# Designing an antibody Fv against exodeoxyribonuclease 7 small subunit

The target was exodeoxyribonuclease 7 small subunit from an unclassified Gemmatimonadota bacterium.

Target sequence: MAEFSKQLERLEAIVRTLEAEDLDLDEALKLFEEGVERLRVAREQLAQAELKVKKVLEIETPTSSSPPPPPAPPGDR

Starting Fv, numbered sequentially along each chain: VH: EVQLQESGPGLVKPSQSLSLTCTVTGYSISGRRMWNWLRQLPGNKLEWMGYIDSFGRTEYNPSLKRRISITRDTSKNQFFLQLNSVTTEDTATYYCARGRSGPSGTFDYWGQGTSVTVSS VL: DIQMTQTTSSLSASLGDRVTISCRASQDIEKYLNWYQQKPDGTVKLLIYYASSLESGVPSRFSGSGSGTDYSLTISNLDQDDIATYFCQQGFIILATFGGGTKLEIK

In silico complex, binder last:
Amino acid sequence: MAEFSKQLERLEAIVRTLEAEDLDLDEALKLFEEGVERLRVAREQLAQAELKVKKVLEIETPTSSSPPPPPAPPGDR
Amino acid sequence: EVQLQESGPGLVKPSQSLSLTCTVTGYSISGRRMWNWLRQLPGNKLEWMGYIDSFGRTEYNPSLKRRISITRDTSKNQFFLQLNSVTTEDTATYYCARGRSGPSGTFDYWGQGTSVTVSS
Amino acid sequence: DIQMTQTTSSLSASLGDRVTISCRASQDIEKYLNWYQQKPDGTVKLLIYYASSLESGVPSRFSGSGSGTDYSLTISNLDQDDIATYFCQQGFIILATFGGGTKLEIK
Repeated sequence: MAEFSKQLERLEAIVRTLEAEDLDLDEALKLFEEGVERLRVAREQLAQAELKVKKVLEIETPTSSSPPPPPAPPGDR
Repeated sequence: EVQLQESGPGLVKPSQSLSLTCTVTGYSISGRRMWNWLRQLPGNKLEWMGYIDSFGRTEYNPSLKRRISITRDTSKNQFFLQLNSVTTEDTATYYCARGRSGPSGTFDYWGQGTSVTVSS
Repeated sequence: DIQMTQTTSSLSASLGDRVTISCRASQDIEKYLNWYQQKPDGTVKLLIYYASSLESGVPSRFSGSGSGTDYSLTISNLDQDDIATYFCQQGFIILATFGGGTKLEIK
């Protein structure tokens, strides 16, 4: 999640520059390409976080038995 | 030739507001760049304070956000700093600077700097 | 916040020397690193942007290098006009931050 926040902070800087400045085509293209790559990385970070949440929920899903305990720590059960 | 020049009072009393003007020549502030205020505190501590962009949208350093306002007058080619509720900790040399496009926040032209003392 | 550190606060060298000034970021800033020269009268000039790109009108004896968290400014063939304080600054995010400066003196 720290890496996700880093991508978003840099994306905001890129977007502000693209919106507010009259860049030449080469400069604008380079920033746009960087922004697309950072968006891809941010989506990947989000997908990894979703997978971790799904894994935690599967650990807390009872099988054919067991009482519901207090919330369990993340990890294997 | 792009030039920036700060002007305003050099002495401000605590709890009052600090107001500075940046006059820009050789480039229109309405069109292309980000227009920044920075300050140099004692001990060579350069601090970015904020900018105003081509849409009149502002971004501020979070440490100042409740006290700072940056505005502009495009007809005079000037932009302004107001810092409210000053203390002696706001004593600094204040700079205006042009922010240039490219991959990052780069300050390509600076004003000469103006010394401001906050004192009773 | 991204903290920028210049551990050497002052540096003394002779005319014609080659000096290197270091700058460290608290996180990877991916070469979004700029160098500035502040003359004794307080005037400030951009020297290097994007770690290694020379600003127009700056002599080629100034050069920049680095990546990740570690960056350097090198000044070759020092002359009297190079008496100044040198600052690094990250432009990776909107909240720009500066190193504490390195004062260069010519002995």

All structures and binding effects described here were computed, not measured.

## Round 1

The first swaps were heavy R32L, F55L and R57L. Arg32 had rested against target Asp22, Phe55 against Ala20, and Arg57 had formed a salt bridge with Glu19. The set was predicted to weaken binding relative to the parent, the best design so far. No reliable pose emerged; removing two positive charges beside acidic residues may have contributed.

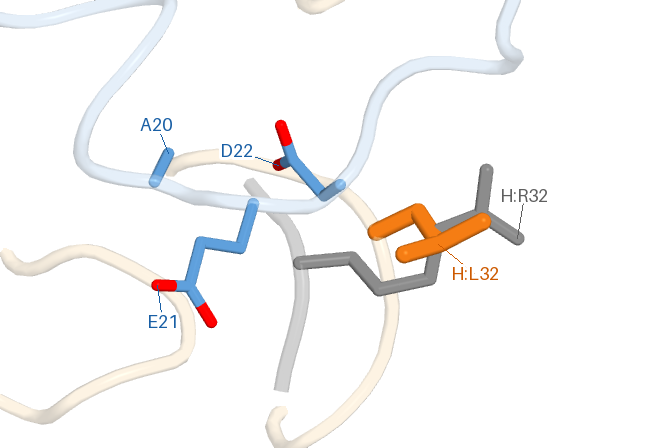
Heavy R32L near target Ala20, Glu21 and Asp22, with the old side chain gray, the new orange and the target blue. These views use one predicted model apiece and draw its polar contacts as dashes; only those that persist from model to model count as bonds in the text.

## Round 2

Heavy R32I, Y51A and R57K replaced the arginines at target Asp22 and Glu19, and a tyrosine grazing Arg16. The variant scored below the parent. Its placement was again uncertain, leaving the cause unclear.

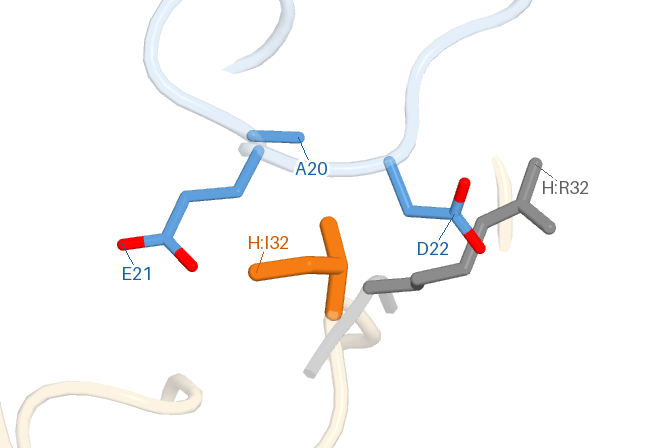
Heavy R32I near target Ala20, Glu21 and Asp22.

## Round 3

Heavy R32K, E59D and G99T came next. Arg32 had contacted target Asp22, Glu59 had paired with Arg16 while lying near Glu12, and Gly99 had brushed Glu21. The combination was predicted to improve binding and became the parent. Lys32 packed against Glu21, which Thr99 only skimmed. The shorter Asp59 kept the salt bridge without crowding Glu12, possibly easing repulsion.

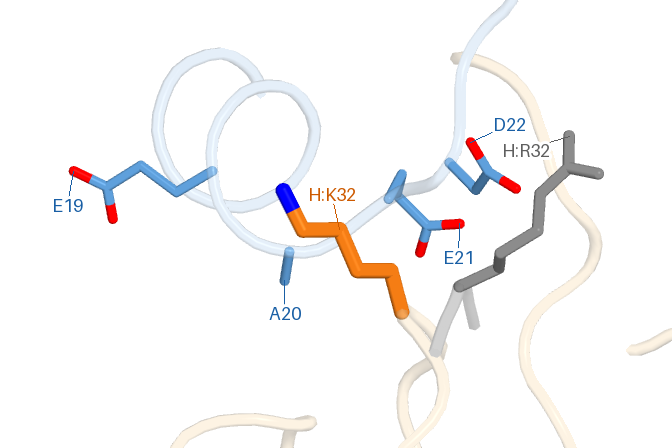
Heavy R32K beside target Glu19 through Asp22.

## Round 4

Heavy K32R and R100K changed one residue packed against target Glu21 and another barely reaching it. The pair was predicted to be harmless but no better, and was dropped. Arg32 contacted Ala20 through Asp22, while Lys100 stayed peripheral. Both swaps conserved charge, which probably explained the tolerance.

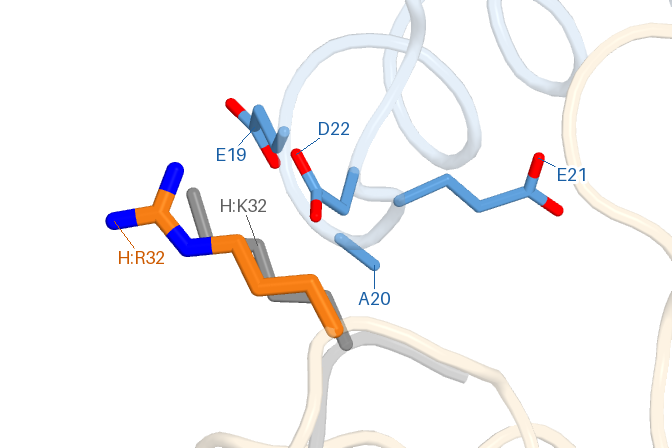
Heavy K32R beside target Glu19 through Asp22.

## Round 5

This round combined heavy D53N and S101P with light I93V. Asp53 had grazed target Ala20, Ser101 had hydrogen-bonded to the Asp22 backbone, and Ile93 had leaned on Glu9. The variant scored level with the parent, which stayed. Asn53 and Val93 preserved their contacts. Pro101 lost the hydrogen bond, suggesting it was dispensable or offset elsewhere.

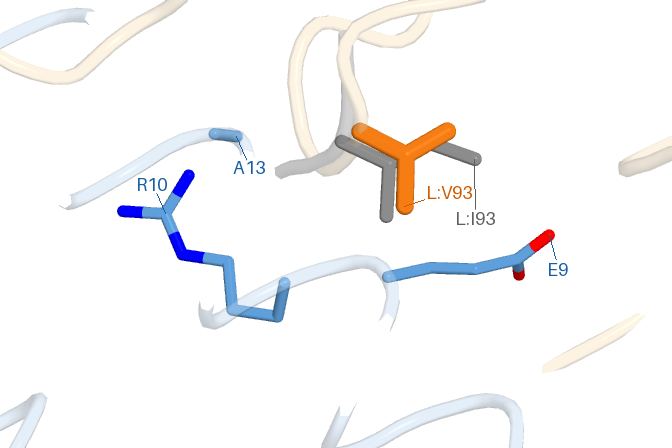
Light I93V near target Glu9, Arg10 and Ala13.

## Round 6

Heavy R57K altered the partner of target Glu19, and heavy G102R replaced a glycine lightly touching Thr17, Glu21, Leu23 and Glu27. Together they were expected to reduce affinity. Lys57 retained its salt bridge and Arg102 added others with Asp24 and Glu27, but heavy Ser101 and Pro103 lost contacts. The bulky arginine may have displaced CDR-H3.

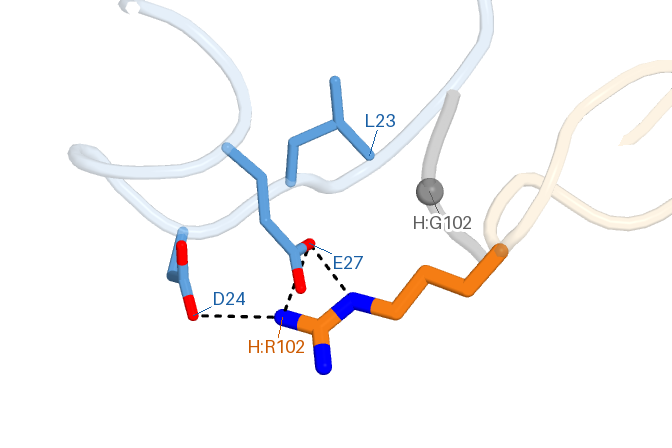
Heavy G102R near target Leu23, Asp24 and Glu27.

## Round 7

Light D28S changed a CDR-L1 residue with no stable target contact. It was predicted to be harmless, without benefit, and was not kept. Serine made no lasting contact either, consistent with a peripheral position.

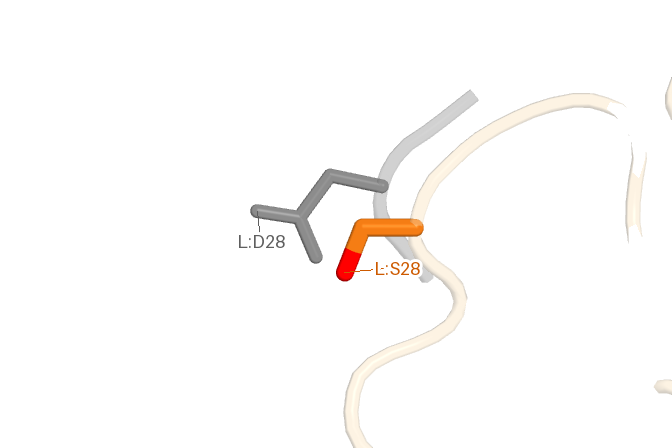
Light D28S, with no target residue close enough to draw.

## Round 8

Heavy Y51Q replaced the CDR-H2 tyrosine grazing target Arg16. This single swap was predicted to strengthen binding and was carried forward. Gln51 itself hardly touched Arg16, but heavy Asp53 gained a salt bridge with it, and heavy Met34 met Glu21. Removing the ring plausibly let neighboring residues settle against the target.

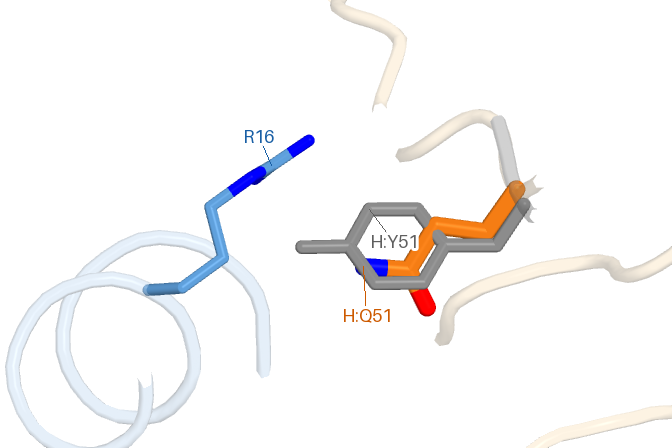
Heavy Y51Q near target Arg16.

## Round 9

Heavy G102D accompanied light F92L and I94Q. The Gly102 backbone had hydrogen-bonded to target Glu21; Phe92 had covered Lys6, Arg10 and Arg38; and Ile94 had covered Glu12, Ala13 and Arg16. The variant scored far below the parent. Asp102 lost the hydrogen bond, Leu92 missed Arg38, and Gln94 made only glancing contacts. Reduced packing and a carboxylate near Glu21 were both plausible causes.

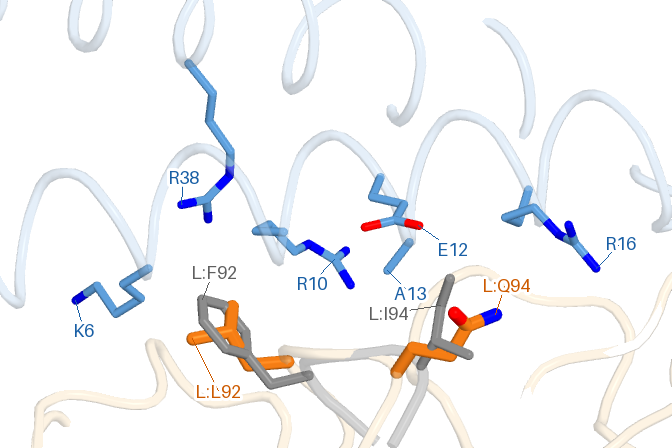
Light F92L and I94Q with target Lys6, Arg10, Glu12, Ala13, Arg16 and Arg38.

## Round 10

Heavy T58S trimmed a residue skimming target Arg16, while light E30K reversed a charge paired with Lys6 and Arg38. These swaps were predicted to impair binding severely. No dependable pose was found, but placing lysine between two positive residues was the likelier problem.

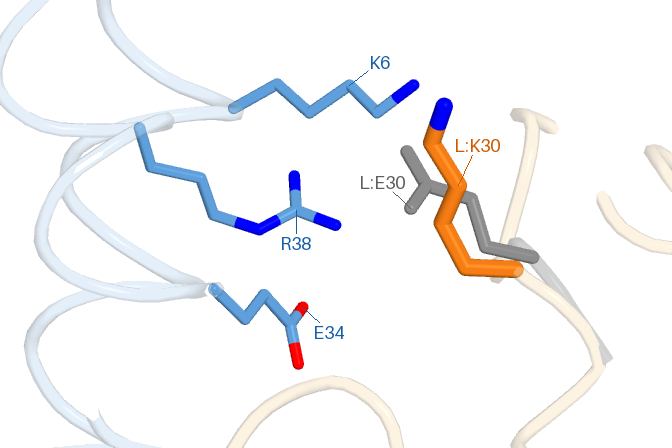
Light E30K, overlaid on the parent's pose, near target Lys6, Glu34 and Arg38.

## Round 11

Heavy P103S and S104P shifted a proline along CDR-H3. Pro103 had packed against target Leu31, whereas Ser104 had lacked a steady contact. The pair was predicted to be helpful and was adopted. Ser103 made no stable contact, but Pro104 lay against Ala13 and Thr17, and the light Gly91 backbone bonded to Arg10. The nonpolar ring seemed to suit these small helix residues.

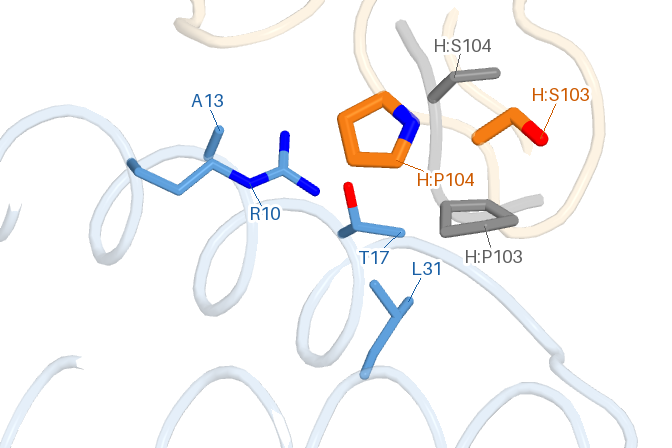
Heavy P103S and S104P near target Arg10, Ala13, Thr17 and Leu31.

## Round 12

In CDR-H1, heavy R33L and M34T replaced an arginine brushing target Ala20 and Glu21 and a methionine packed against Arg16 and Ala20. The change was predicted to be harmful. Leu33 reached Glu21, but Thr34 gave up methionine's packing, and several contacts with Arg16 disappeared. Threonine may have been too small and polar here.

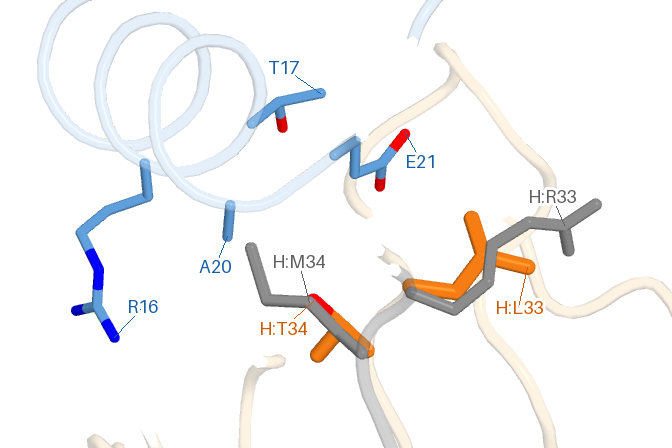
Heavy R33L and M34T near target Arg16, Thr17, Ala20 and Glu21.

## Round 13

Heavy K32Y, T58E and P104D were tested together. Lys32 had contacted target Glu21 and Asp22, Thr58 had grazed Arg16, and Pro104 had covered Ala13 and Thr17. The set was predicted to weaken binding. Tyr32 kept the packing but lost a backbone hydrogen bond to Asp22, and neither new acid found a steady partner. Losing the proline's nonpolar contact probably contributed.

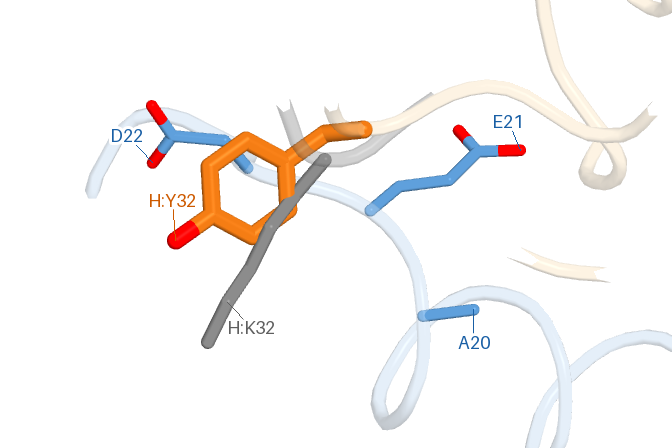
Heavy K32Y near target Ala20, Glu21 and Asp22.

## Round 14

The swaps were heavy M34I, F55D and R100K. Met34 had rested on target Arg16 and Ala20, while Phe55 and Arg100 had barely reached Glu19 and Glu21, respectively. The trio was expected to enhance affinity and became the parent. Ile34 packed against Ala20 and Glu21, and heavy Pro104 gained Leu31; Asp55 and Lys100 made little or no contact. Closer hydrophobic fit was plausible, though no swap was isolated.

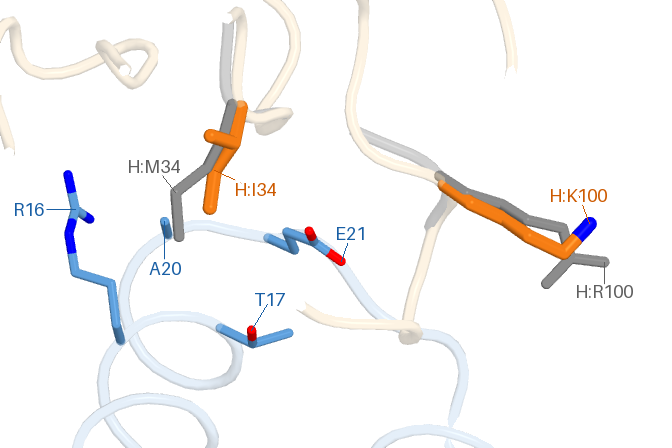
Heavy M34I and R100K near target Arg16, Thr17, Ala20 and Glu21.

## Round 15

Light Y32F and F92V altered two aromatics. Tyr32 had hydrogen-bonded to target Arg10 and Glu34, and Phe92 had spanned Lys6, Arg10 and Arg38. The variant scored below the parent. Both replacements contacted only Arg10, suggesting that the tyrosine hydroxyl, the broad phenylalanine ring or both mattered.

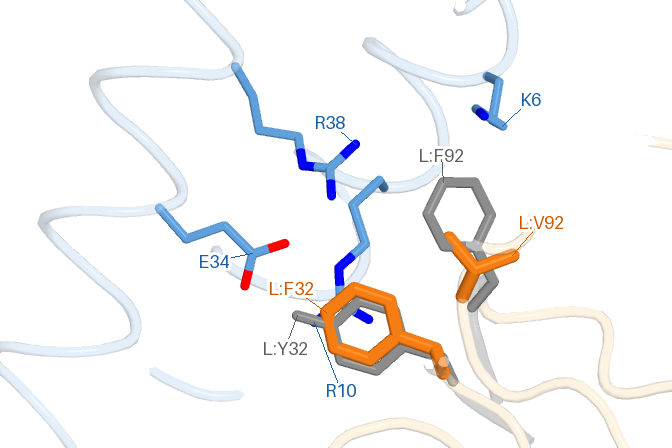
Light Y32F and F92V with target Lys6, Arg10, Glu34 and Arg38.

## Round 16

Heavy D59E and S101G joined light I94V. Asp59 had paired with target Arg16, Ser101 had hydrogen-bonded to Glu27, and Ile94 had covered Glu12, Ala13 and Arg16. The combination was expected to reduce affinity sharply. Glu59 kept its salt bridge but approached Glu12, Gly101 lost the hydrogen bond, and Val94 and heavy Asp53 lost Arg16. Repulsion and a loosened hold on Arg16 were likely contributors.

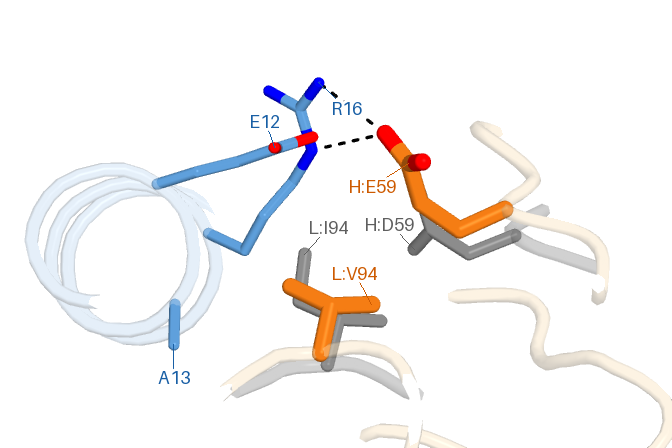
Light I94V and heavy D59E near target Glu12, Ala13 and Arg16.

## Round 17

Heavy P104D was combined with light D28A and Y32G. Pro104 had packed against target Ala13, Thr17 and Leu31; Asp28 had by now paired with Lys6; and Tyr32 had held Arg10 and Glu34. The swaps were predicted to be very harmful. No trustworthy pose remained, perhaps because three contact sites were stripped at once.

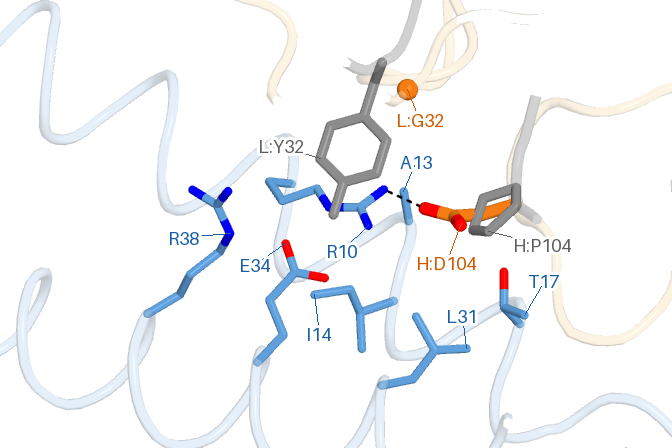
Heavy P104D and light Y32G near target Arg10, Ala13, Thr17, Leu31 and Glu34.

## What the predictions favored

The best design came from round 14 and scored far above the start, with a confidently modelled interface. It carried heavy R32K, M34I, Y51Q, F55D, E59D, G99T, R100K, P103S and S104P, with the light chain unchanged.

Final Fv: VH: EVQLQESGPGLVKPSQSLSLTCTVTGYSISGKRIWNWLRQLPGNKLEWMGQIDSDGRTDYNPSLKRRISITRDTSKNQFFLQLNSVTTEDTATYYCARTKSGSPGTFDYWGQGTSVTVSS VL: DIQMTQTTSSLSASLGDRVTISCRASQDIEKYLNWYQQKPDGTVKLLIYYASSLESGVPSRFSGSGSGTDYSLTISNLDQDDIATYFCQQGFIILATFGGGTKLEIK

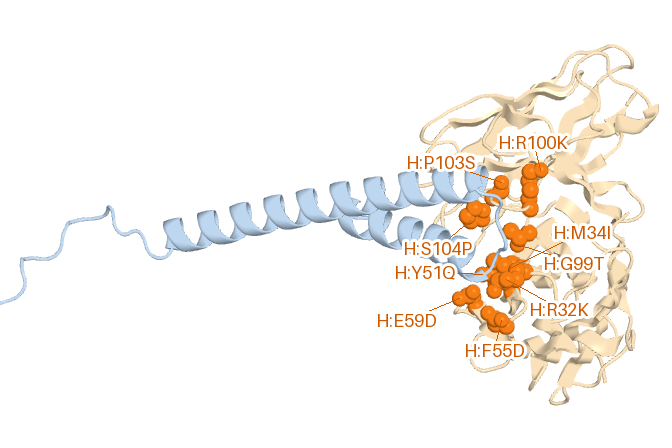
The final complex, with the target pale blue, the binder pale orange and changed side chains as orange spheres.

On the heavy chain, the predictions favored aspartates at 53 and 59 around target Arg16, with glutamine rather than tyrosine at 51. They also favored positive residues at 32 and 57, facing Glu21, Asp22 and Glu19. Nonpolar contact came from Ile34 on Ala20 and from Pro104 on Ala13, Thr17 and Leu31.

On the light chain, they favored keeping Glu30 between target Lys6 and Arg38, Tyr32 bonded to Arg10 and Glu34, Phe92 across the basic side chains, and Ile94 against Ala13 and Arg16.

Most swaps were tested in groups, so individual effects remained uncertain. With that caution, the predictions argued against charged residues at heavy 102 or 104, a positive charge at light 30, and smaller or more polar replacements for the nonpolar contacts.